Side-chain substitutions in a minibinder against a nucleoside diphosphate kinase regulator

The starting design was a 77-residue, three-helix minibinder set against a nucleoside diphosphate kinase regulator from Alphaproteobacteria. All structures and effects described here were predicted by modelling, and none was measured in the laboratory.

Target sequence: MEIKMTQGAGTFKKPVIYVTDTDYEVLSRLSDVGGGASAGARLLADELDRAVKVRVDHADAFVTIGSHVKFRDVSNGQVKDVQLVLPKDADINAGRISVLTPVGASLIGLTTNARVQWSGAGMRKREMEILSIEDPKMVA

Starting binder sequence: MSPEEIERLAERARDAFELRAMMQGGDLSEERHAANEAIAIRELNRELGSPEDREALRRAALALFEEQLERYRRALQ

The predicted pose of the binder on its target:
Amino acid sequence: MEIKMTQGAGTFKKPVIYVTDTDYEVLSRLSDVGGGASAGARLLADELDRAVKVRVDHADAFVTIGSHVKFRDVSNGQVKDVQLVLPKDADINAGRISVLTPVGASLIGLTTNARVQWSGAGMRKREMEILSIEDPKMVA
Amino acid sequence: MSPEEIERLAERARDAFELRAMMQGGDLSEERHAANEAIAIRELNRELGSPEDREALRRAALALFEEQLERYRRALQ
Repeated sequence: MEIKMTQGAGTFKKPVIYVTDTDYEVLSRLSDVGGGASAGARLLADELDRAVKVRVDHADAFVTIGSHVKFRDVSNGQVKDVQLVLPKDADINAGRISVLTPVGASLIGLTTNARVQWSGAGMRKREMEILSIEDPKMVA
Repeated sequence: MSPEEIERLAERARDAFELRAMMQGGDLSEERHAANEAIAIRELNRELGSPEDREALRRAALALFEEQLERYRRALQ
């Protein structure tokens, strides 16, 4: 199996995120929740400052609010499948994680094969790779 | 299982514990810590058939969880 490095060159650089105008507005409000104090809110605010606004029909699939995302922890090979949701819809036991969590904020706006690194207080540095992205509105 | 294999499984349990915390907002409070420990150990115990191996995994994993909690507490000071 080949692993492609599309956004992982240089461990200091964060990938550019792609976001629709609608999601940008929603994510901007969410980044202000609680005065922007949480780690996820701070990360989201930083990402939005360098986001590329795109239309929903952008050529590459990218993680949006509602997306089903499969990602791999690069250090141990473990794979997780989650759905990114608004905080009010979060339920970790059902695989729905809030975009305001550190993991959720890390994933938003990324494309398939993107790699990101993150760490939390007292936690080891982790690297994740996006394996697949599915849109929530497959039937309309 | 060898002690080396047990240690690798304990590290997997620690990794799962940390990832779950980051999906919950990064909070390592004692309540959330205990729940996440139980889930991480339970999921790996399904792979082990021997009571001796399960106990060895539990001990090794709990030691790693405590180290993680200590690092978290220090990071907040």

Helix 1 of the binder supplied most of the interface. Its Asp15 and Glu18 formed salt bridges with target Arg124 and Arg126, respectively, and its Leu19, Met22 and Met23 lay against a largely nonpolar surface that included target Phe71, Ile92, Ile97, Val103 and Trp118. Helix 3 rested on the target loop running from Ala121 to Met123. Each round altered the best design so far, called the current lead, and was judged against it.

Round 1 introduced p.Tyr72Met in helix 3, and predicted binding was essentially unchanged. The tyrosine had rested on target Ala121, whereas the methionine found no lasting partner, and binder Leu28 lost touch with target Met123. Neither contact seemed essential in this setting. The starting design remained the current lead.

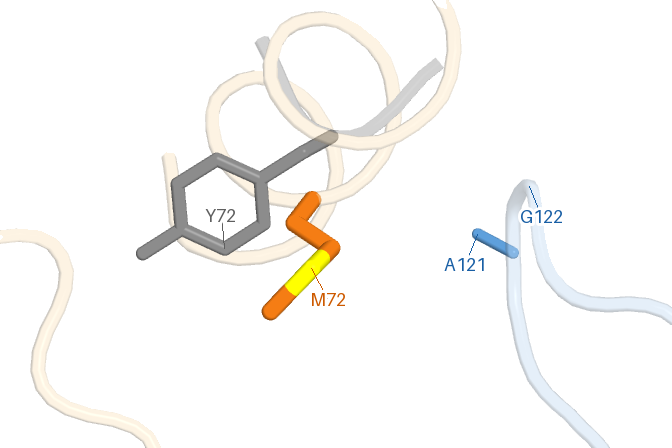
The p.Tyr72Met substitution near target Ala121 and Gly122, with the old side chain in gray, the new one in orange and target residues in blue. Here and below, any dashes link polar atoms that lie close in one sampled model; some don't hold up in repeat predictions, and the text doesn't count them.

In round 2, p.Asp15Ala + p.Gly26Leu had a strongly negative predicted effect. Binder Asp15 had hydrogen bonded to target Asn76 and Arg126 and paired with Arg124, while loop residue Gly26 only grazed target Pro102. The variant could not be placed reliably on the target. Removing the carboxylate was a plausible cause, although leucine might also have strained the loop.

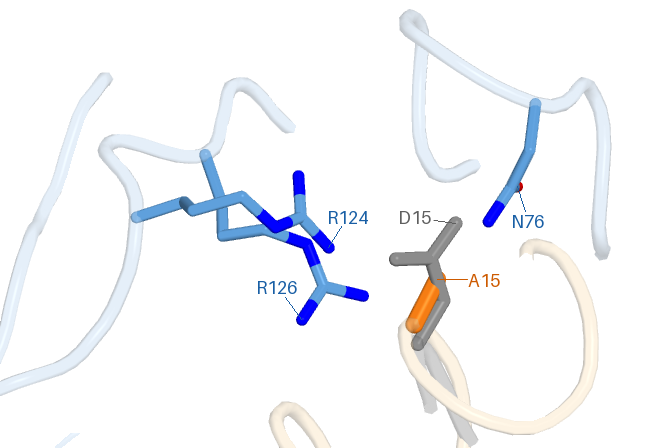
The p.Asp15Ala substitution, overlaid on the earlier design's pose, with target Asn76, Arg124 and Arg126.

Round 3 combined p.Met22Gly + p.Ala63Pro, giving a design expected to be a stronger binder. Met22 had touched target Pro102, Trp118, Gly120 and Met123. Glycine gave up those contacts but preserved the main-chain hydrogen bond to target Val103, and position 63 in helix 3 stayed off the target. Binder Arg14 also stopped leaning on the like-charged target Arg124. A smaller residue 22 may have let helix 1 settle more comfortably, but neither substitution was tested alone. Both entered the current lead.

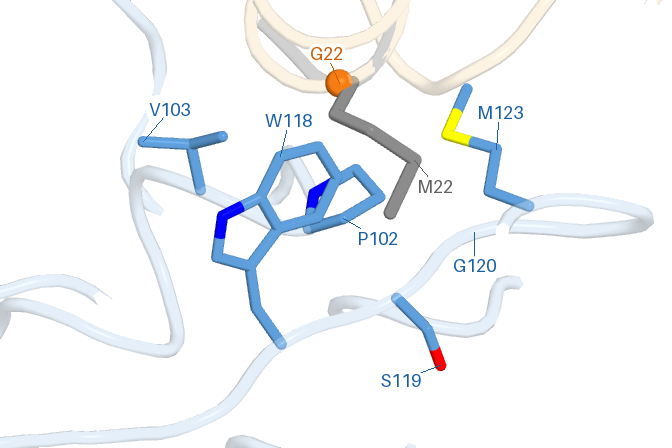
The p.Met22Gly substitution among target Pro102, Val103, Trp118 and Met123.

The pair in round 4, p.Gly25Pro + p.Arg71Tyr, was computed to be highly unfavorable. Binder Gly25 had lightly brushed target Thr101 and Pro102, and Arg71 had hydrogen bonded to the backbone of target Gly122. No dependable binding mode emerged. Proline could have restricted the loop, or tyrosine could have failed to reproduce the arginine's bond, and both were discarded.

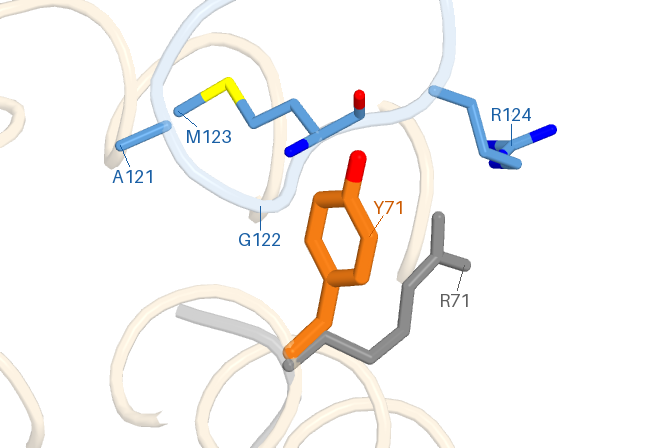
The p.Arg71Tyr substitution, overlaid on the earlier design's pose, beside target Ala121 through Arg124.

With p.Gly22Val + p.Arg71Lys in round 5, predicted binding was greatly reduced. The variant's position became uncertain, so the bonds from binder residue 22 to target Val103 and from residue 71 to target Gly122 could not be confirmed. Valine branches close to the backbone and might have crowded the first, while lysine keeps arginine's charge but has less reach. Either could have been responsible.

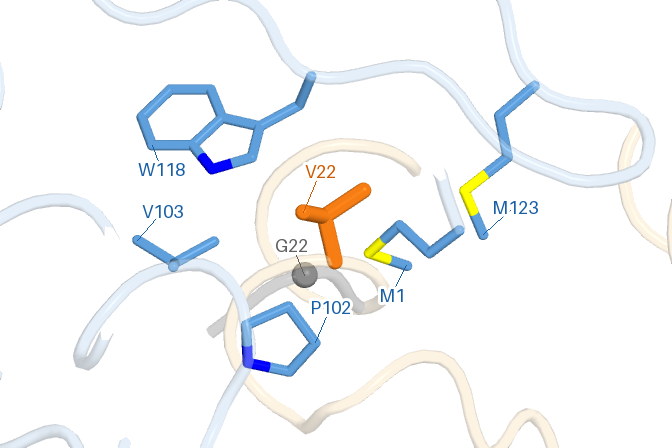
The p.Gly22Val substitution near target Pro102, Val103, Trp118 and Met123.

Round 6 tested p.Gly25Tyr alone and left predicted binding about the same. Where glycine had skimmed target Thr101 and Pro102, the aromatic ring lay against target Leu100. This loop position evidently had room for a large side chain, but the added contact brought no clear benefit, and the current lead kept its glycine.

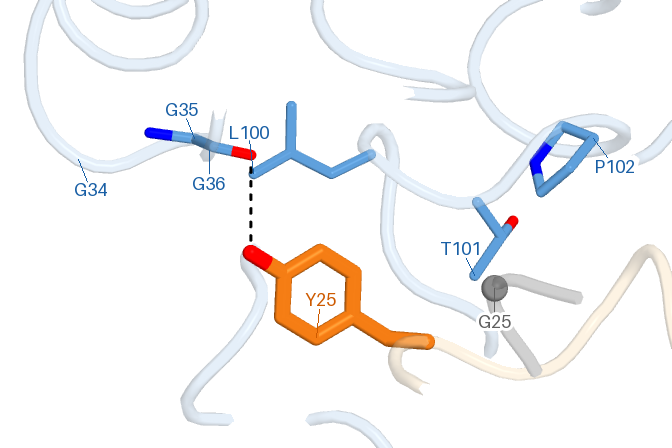
The p.Gly25Tyr substitution near target Leu100, Thr101 and Pro102.

For p.Leu9Phe + p.Leu76Tyr in round 7, the predicted effect was positive. Binder position 9 in helix 1 was clear of the target before and after. In helix 3, Leu76 had scarcely reached target Ala121, but tyrosine settled against it, and binder Tyr72 shifted from Ala121 to Met123. Better coverage of this loop was a reasonable explanation, though Phe9 may have contributed indirectly. The pair was carried forward.

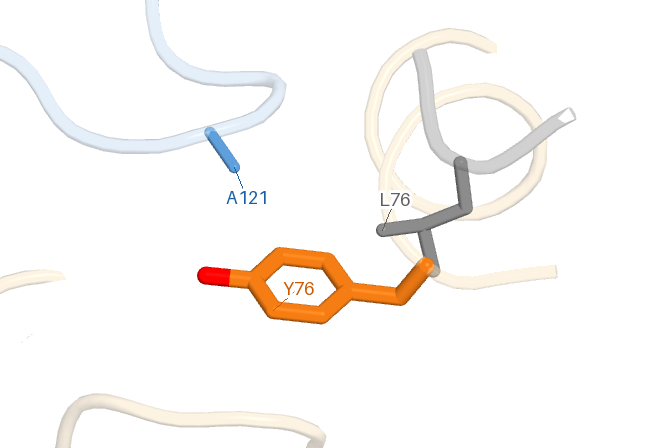
The p.Leu76Tyr substitution beside target Ala121.

Round 8 made p.Glu43Leu in helix 2, and the variant was expected to be a weaker binder. In the current lead, Glu43 formed a salt bridge with target Lys80, which uncharged leucine could not replace. Binder Gln68 also lost its hydrogen bond to target Gly122, and Tyr72 left Met123. The charge pair probably helped hold the whole binder in position, and glutamate was retained.

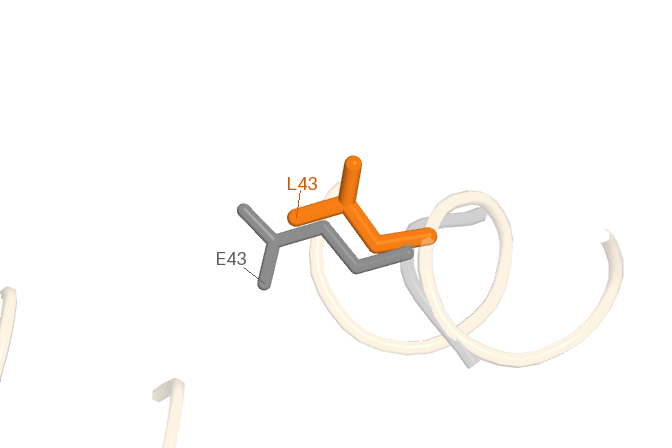
The p.Glu43Leu substitution, with the old binder overlaid on the new pose and no target residue near enough to be drawn.

Round 9 returned to p.Tyr72Met, and predicted binding was greatly improved. Tyrosine had touched target Met123, whereas methionine fitted against both Gly122 and Met123, and binder Arg71 no longer rested on Gly122. A flexible, nonpolar chain may have followed this loop more closely than a rigid ring. The same substitution had been neutral in round 1, so its value apparently depended on the intervening changes, perhaps on Tyr76 now covering target Ala121. This variant became the current lead.

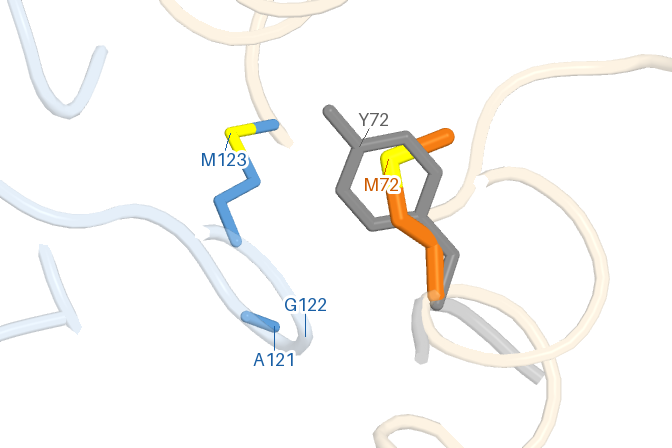
The p.Tyr72Met substitution with target Ala121, Gly122 and Met123.

In round 10, p.Asp15His + p.Glu18Gln was computed to be very unfavorable. By then, each of these binder carboxylates formed salt bridges with both target Arg124 and Arg126. After the change, no trustworthy complex was obtained. Histidine and glutamine can make hydrogen bonds but carry no negative charge, which suggested that polarity alone was insufficient opposite the arginines.

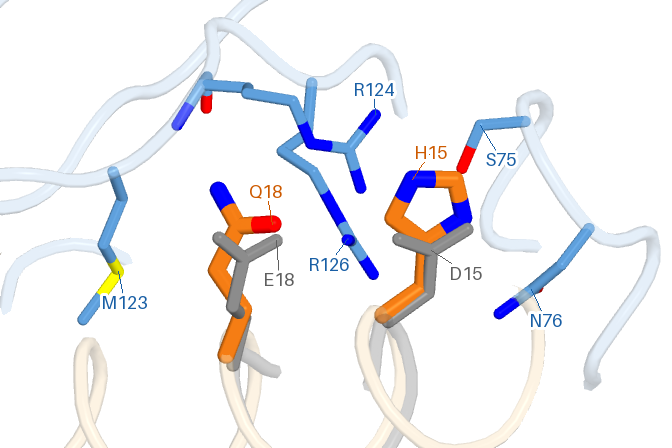
The p.Asp15His and p.Glu18Gln substitutions, overlaid on the earlier design's pose, near target Asn76, Arg124 and Arg126.

The substitution in round 11, p.Met23Val, sharply reduced predicted binding. Binder Met23 had reached into a hydrophobic patch formed by target Ile92, Ile97 and Val103, and without it the binder had no well-defined placement. Valine is also nonpolar, but it is shorter and less suited to a helix, so it probably could not fill the same space. Methionine stayed.

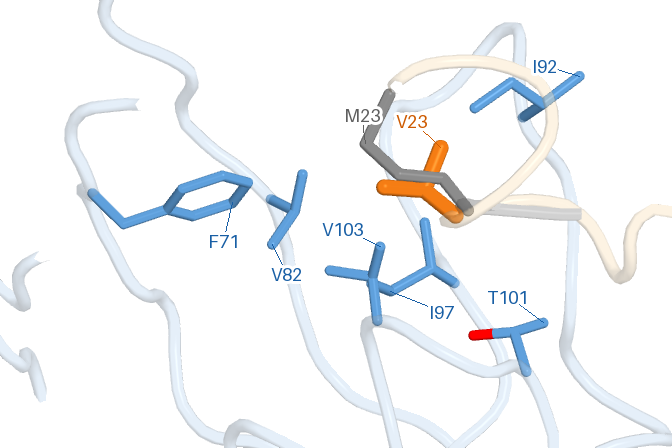
The p.Met23Val substitution among target Phe71, Ile92, Ile97 and Val103.

Round 12 brought p.Gln68Tyr into helix 3, with a strongly negative predicted effect. The glutamine had hydrogen bonded to the backbone of target Gly122, whereas tyrosine made no persistent contact. Binder Met72 also came away from Gly122 and Met123. New hydrogen bonds from helix 1 to target Asn76 and Asn93 did not compensate. The bulky ring seemed to have unseated helix 3, and it was not kept.

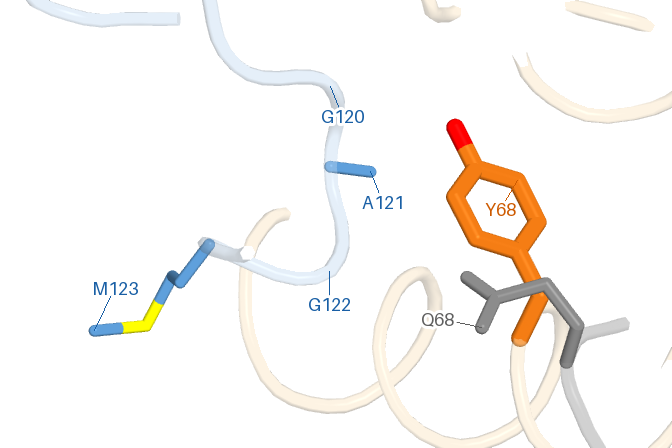
The p.Gln68Tyr substitution beside target Gly120 through Met123.

Round 13 paired p.Ala16Gln + p.Met72Lys, and the product was expected to be a much weaker binder. Position 16 in helix 1 remained marginal, with glutamine just reaching target Gln78. Lys72 only brushed target Ala121 and Gly122, giving up the close fit of methionine, and binder Glu43 lost its bonds to target Gln78 and Lys80. A charged tip probably suited the nonpolar loop surface poorly, although Gln16 might have disturbed the Glu43 contacts.

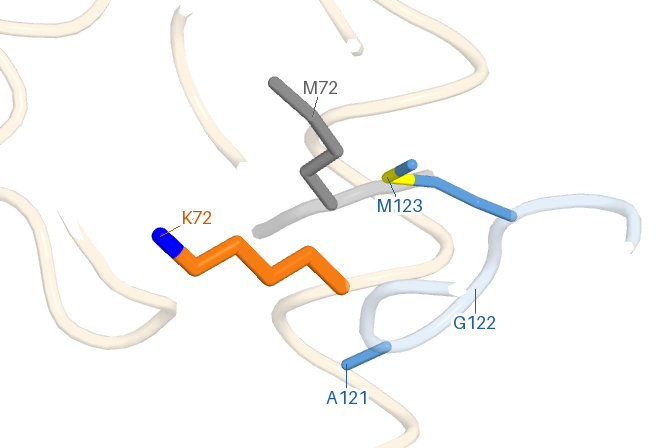
The p.Met72Lys substitution near target Ala121, Gly122 and Met123.

Under p.Arg12Leu + p.Glu18Leu in round 14, predicted binding fell steeply. Binder Arg12 had only glanced off target Asn76, but Glu18 had bridged target Arg124 and Arg126. The variant's location on the target was left in doubt. Loss of the acid was the likelier cause, in keeping with round 10, though position 18 was again not changed alone.

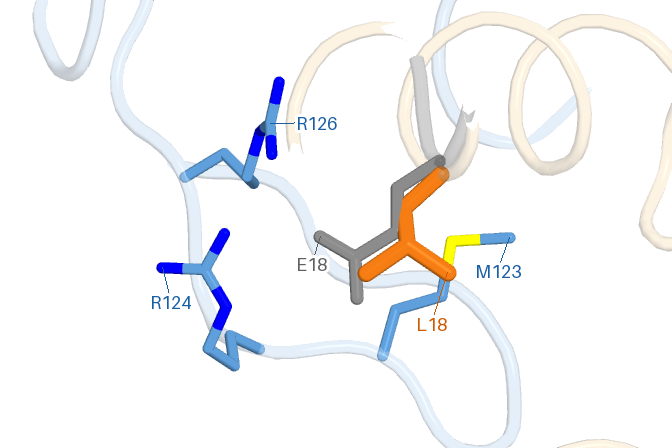
The p.Glu18Leu substitution, overlaid on the earlier design's pose, with target Met123, Arg124 and Arg126.

Round 15 examined p.Gly22Tyr, which was computed to be highly unfavorable. The tyrosine touched target Pro102 and Met123 and hydrogen bonded to the backbone of Ala121 and Met123. However, the main-chain bond to target Val103 disappeared, as did the contacts of binder Met72. The ring appeared to wedge the partners apart, so that its own interactions came at the expense of more valuable ones.

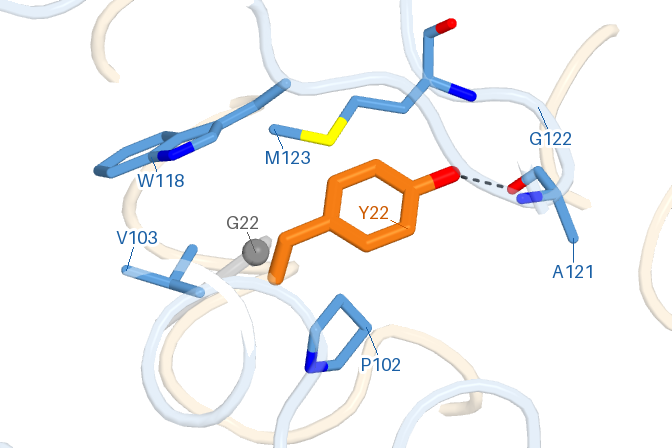
The p.Gly22Tyr substitution among target Pro102, Val103, Trp118 and Met123.

In round 16, p.Gly22Tyr + p.Glu43Lys had a large negative predicted effect. Tyr22 again lay against target Pro102 and Met123, with the Val103 bond and the Met72 contacts gone. Binder Lys43 faced target Lys80, replacing a salt bridge with like charges and dropping the hydrogen bond to Gln78. Repulsion probably did not help, but the tyrosine alone had already caused a large predicted loss.

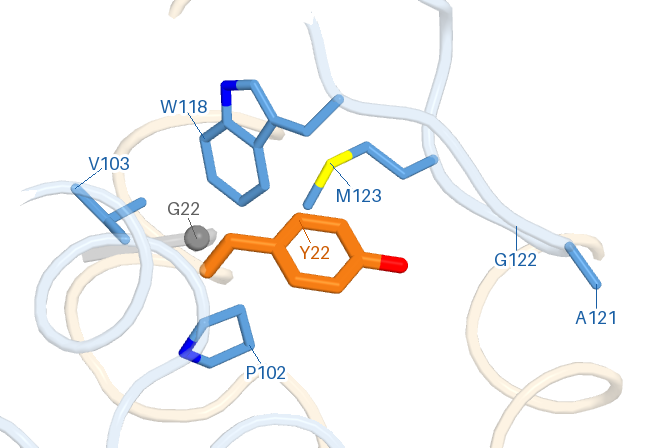
The p.Gly22Tyr substitution with target Pro102, Val103, Trp118 and Ala121 through Met123.

Round 17 applied p.Ala75Val + p.Tyr76Glu to helix 3, and predicted binding was reduced. Valine maintained the contact that alanine had made with target Ala121, while glutamate lost the one made by tyrosine. A carboxylate offers little to an alanine methyl group, so position 76 was the more likely source of the decline. Neither substitution was adopted.

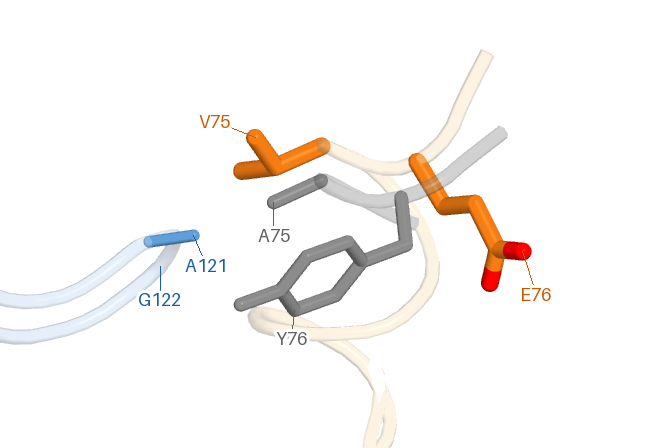
The p.Ala75Val and p.Tyr76Glu substitutions near target Ala121 and Gly122.

The best design overall was therefore that of round 9, carrying p.Leu9Phe + p.Met22Gly + p.Ala63Pro + p.Tyr72Met + p.Leu76Tyr. Its interface was modelled with confidence, and it was expected to be a much stronger binder than the starting design.

Final binder sequence: MSPEEIERFAERARDAFELRAGMQGGDLSEERHAANEAIAIRELNRELGSPEDREALRRAALPLFEEQLERMRRAYQ

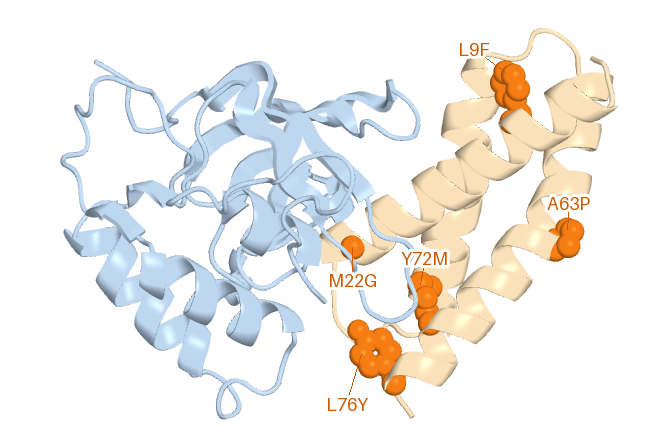
The final complex, with the target in pale blue, the binder in pale orange and side chains that differ from the start as orange spheres.

Against this target, the predictions favored acidic residues at binder positions 15 and 18, facing target Arg124 and Arg126, and at 43, facing Lys80. Between these charged sites, they favored a long, nonpolar Met23 against target Ile92, Ile97 and Val103, alongside Leu19, which lay on Phe71, Lys80 and Trp118 and was never varied. Position 22 did best as glycine, with its backbone bonded to target Val103, although methionine also allowed that bond. Along the target loop from Ala121 to Met123, the preferred arrangement was Gln68 as a backbone hydrogen-bond partner, a flexible Met72, and Ala75 and Tyr76 covering Ala121. Phe9 and Pro63 made no lasting target contact, and their separate value remained unknown.

The predictions argued against removing the acids, shortening residue 23, or placing tyrosine at 22 or 68. With less certainty, because the substitutions came in pairs, they also disfavored valine at 22, replacing Arg71, and charged side chains at 72 or 76.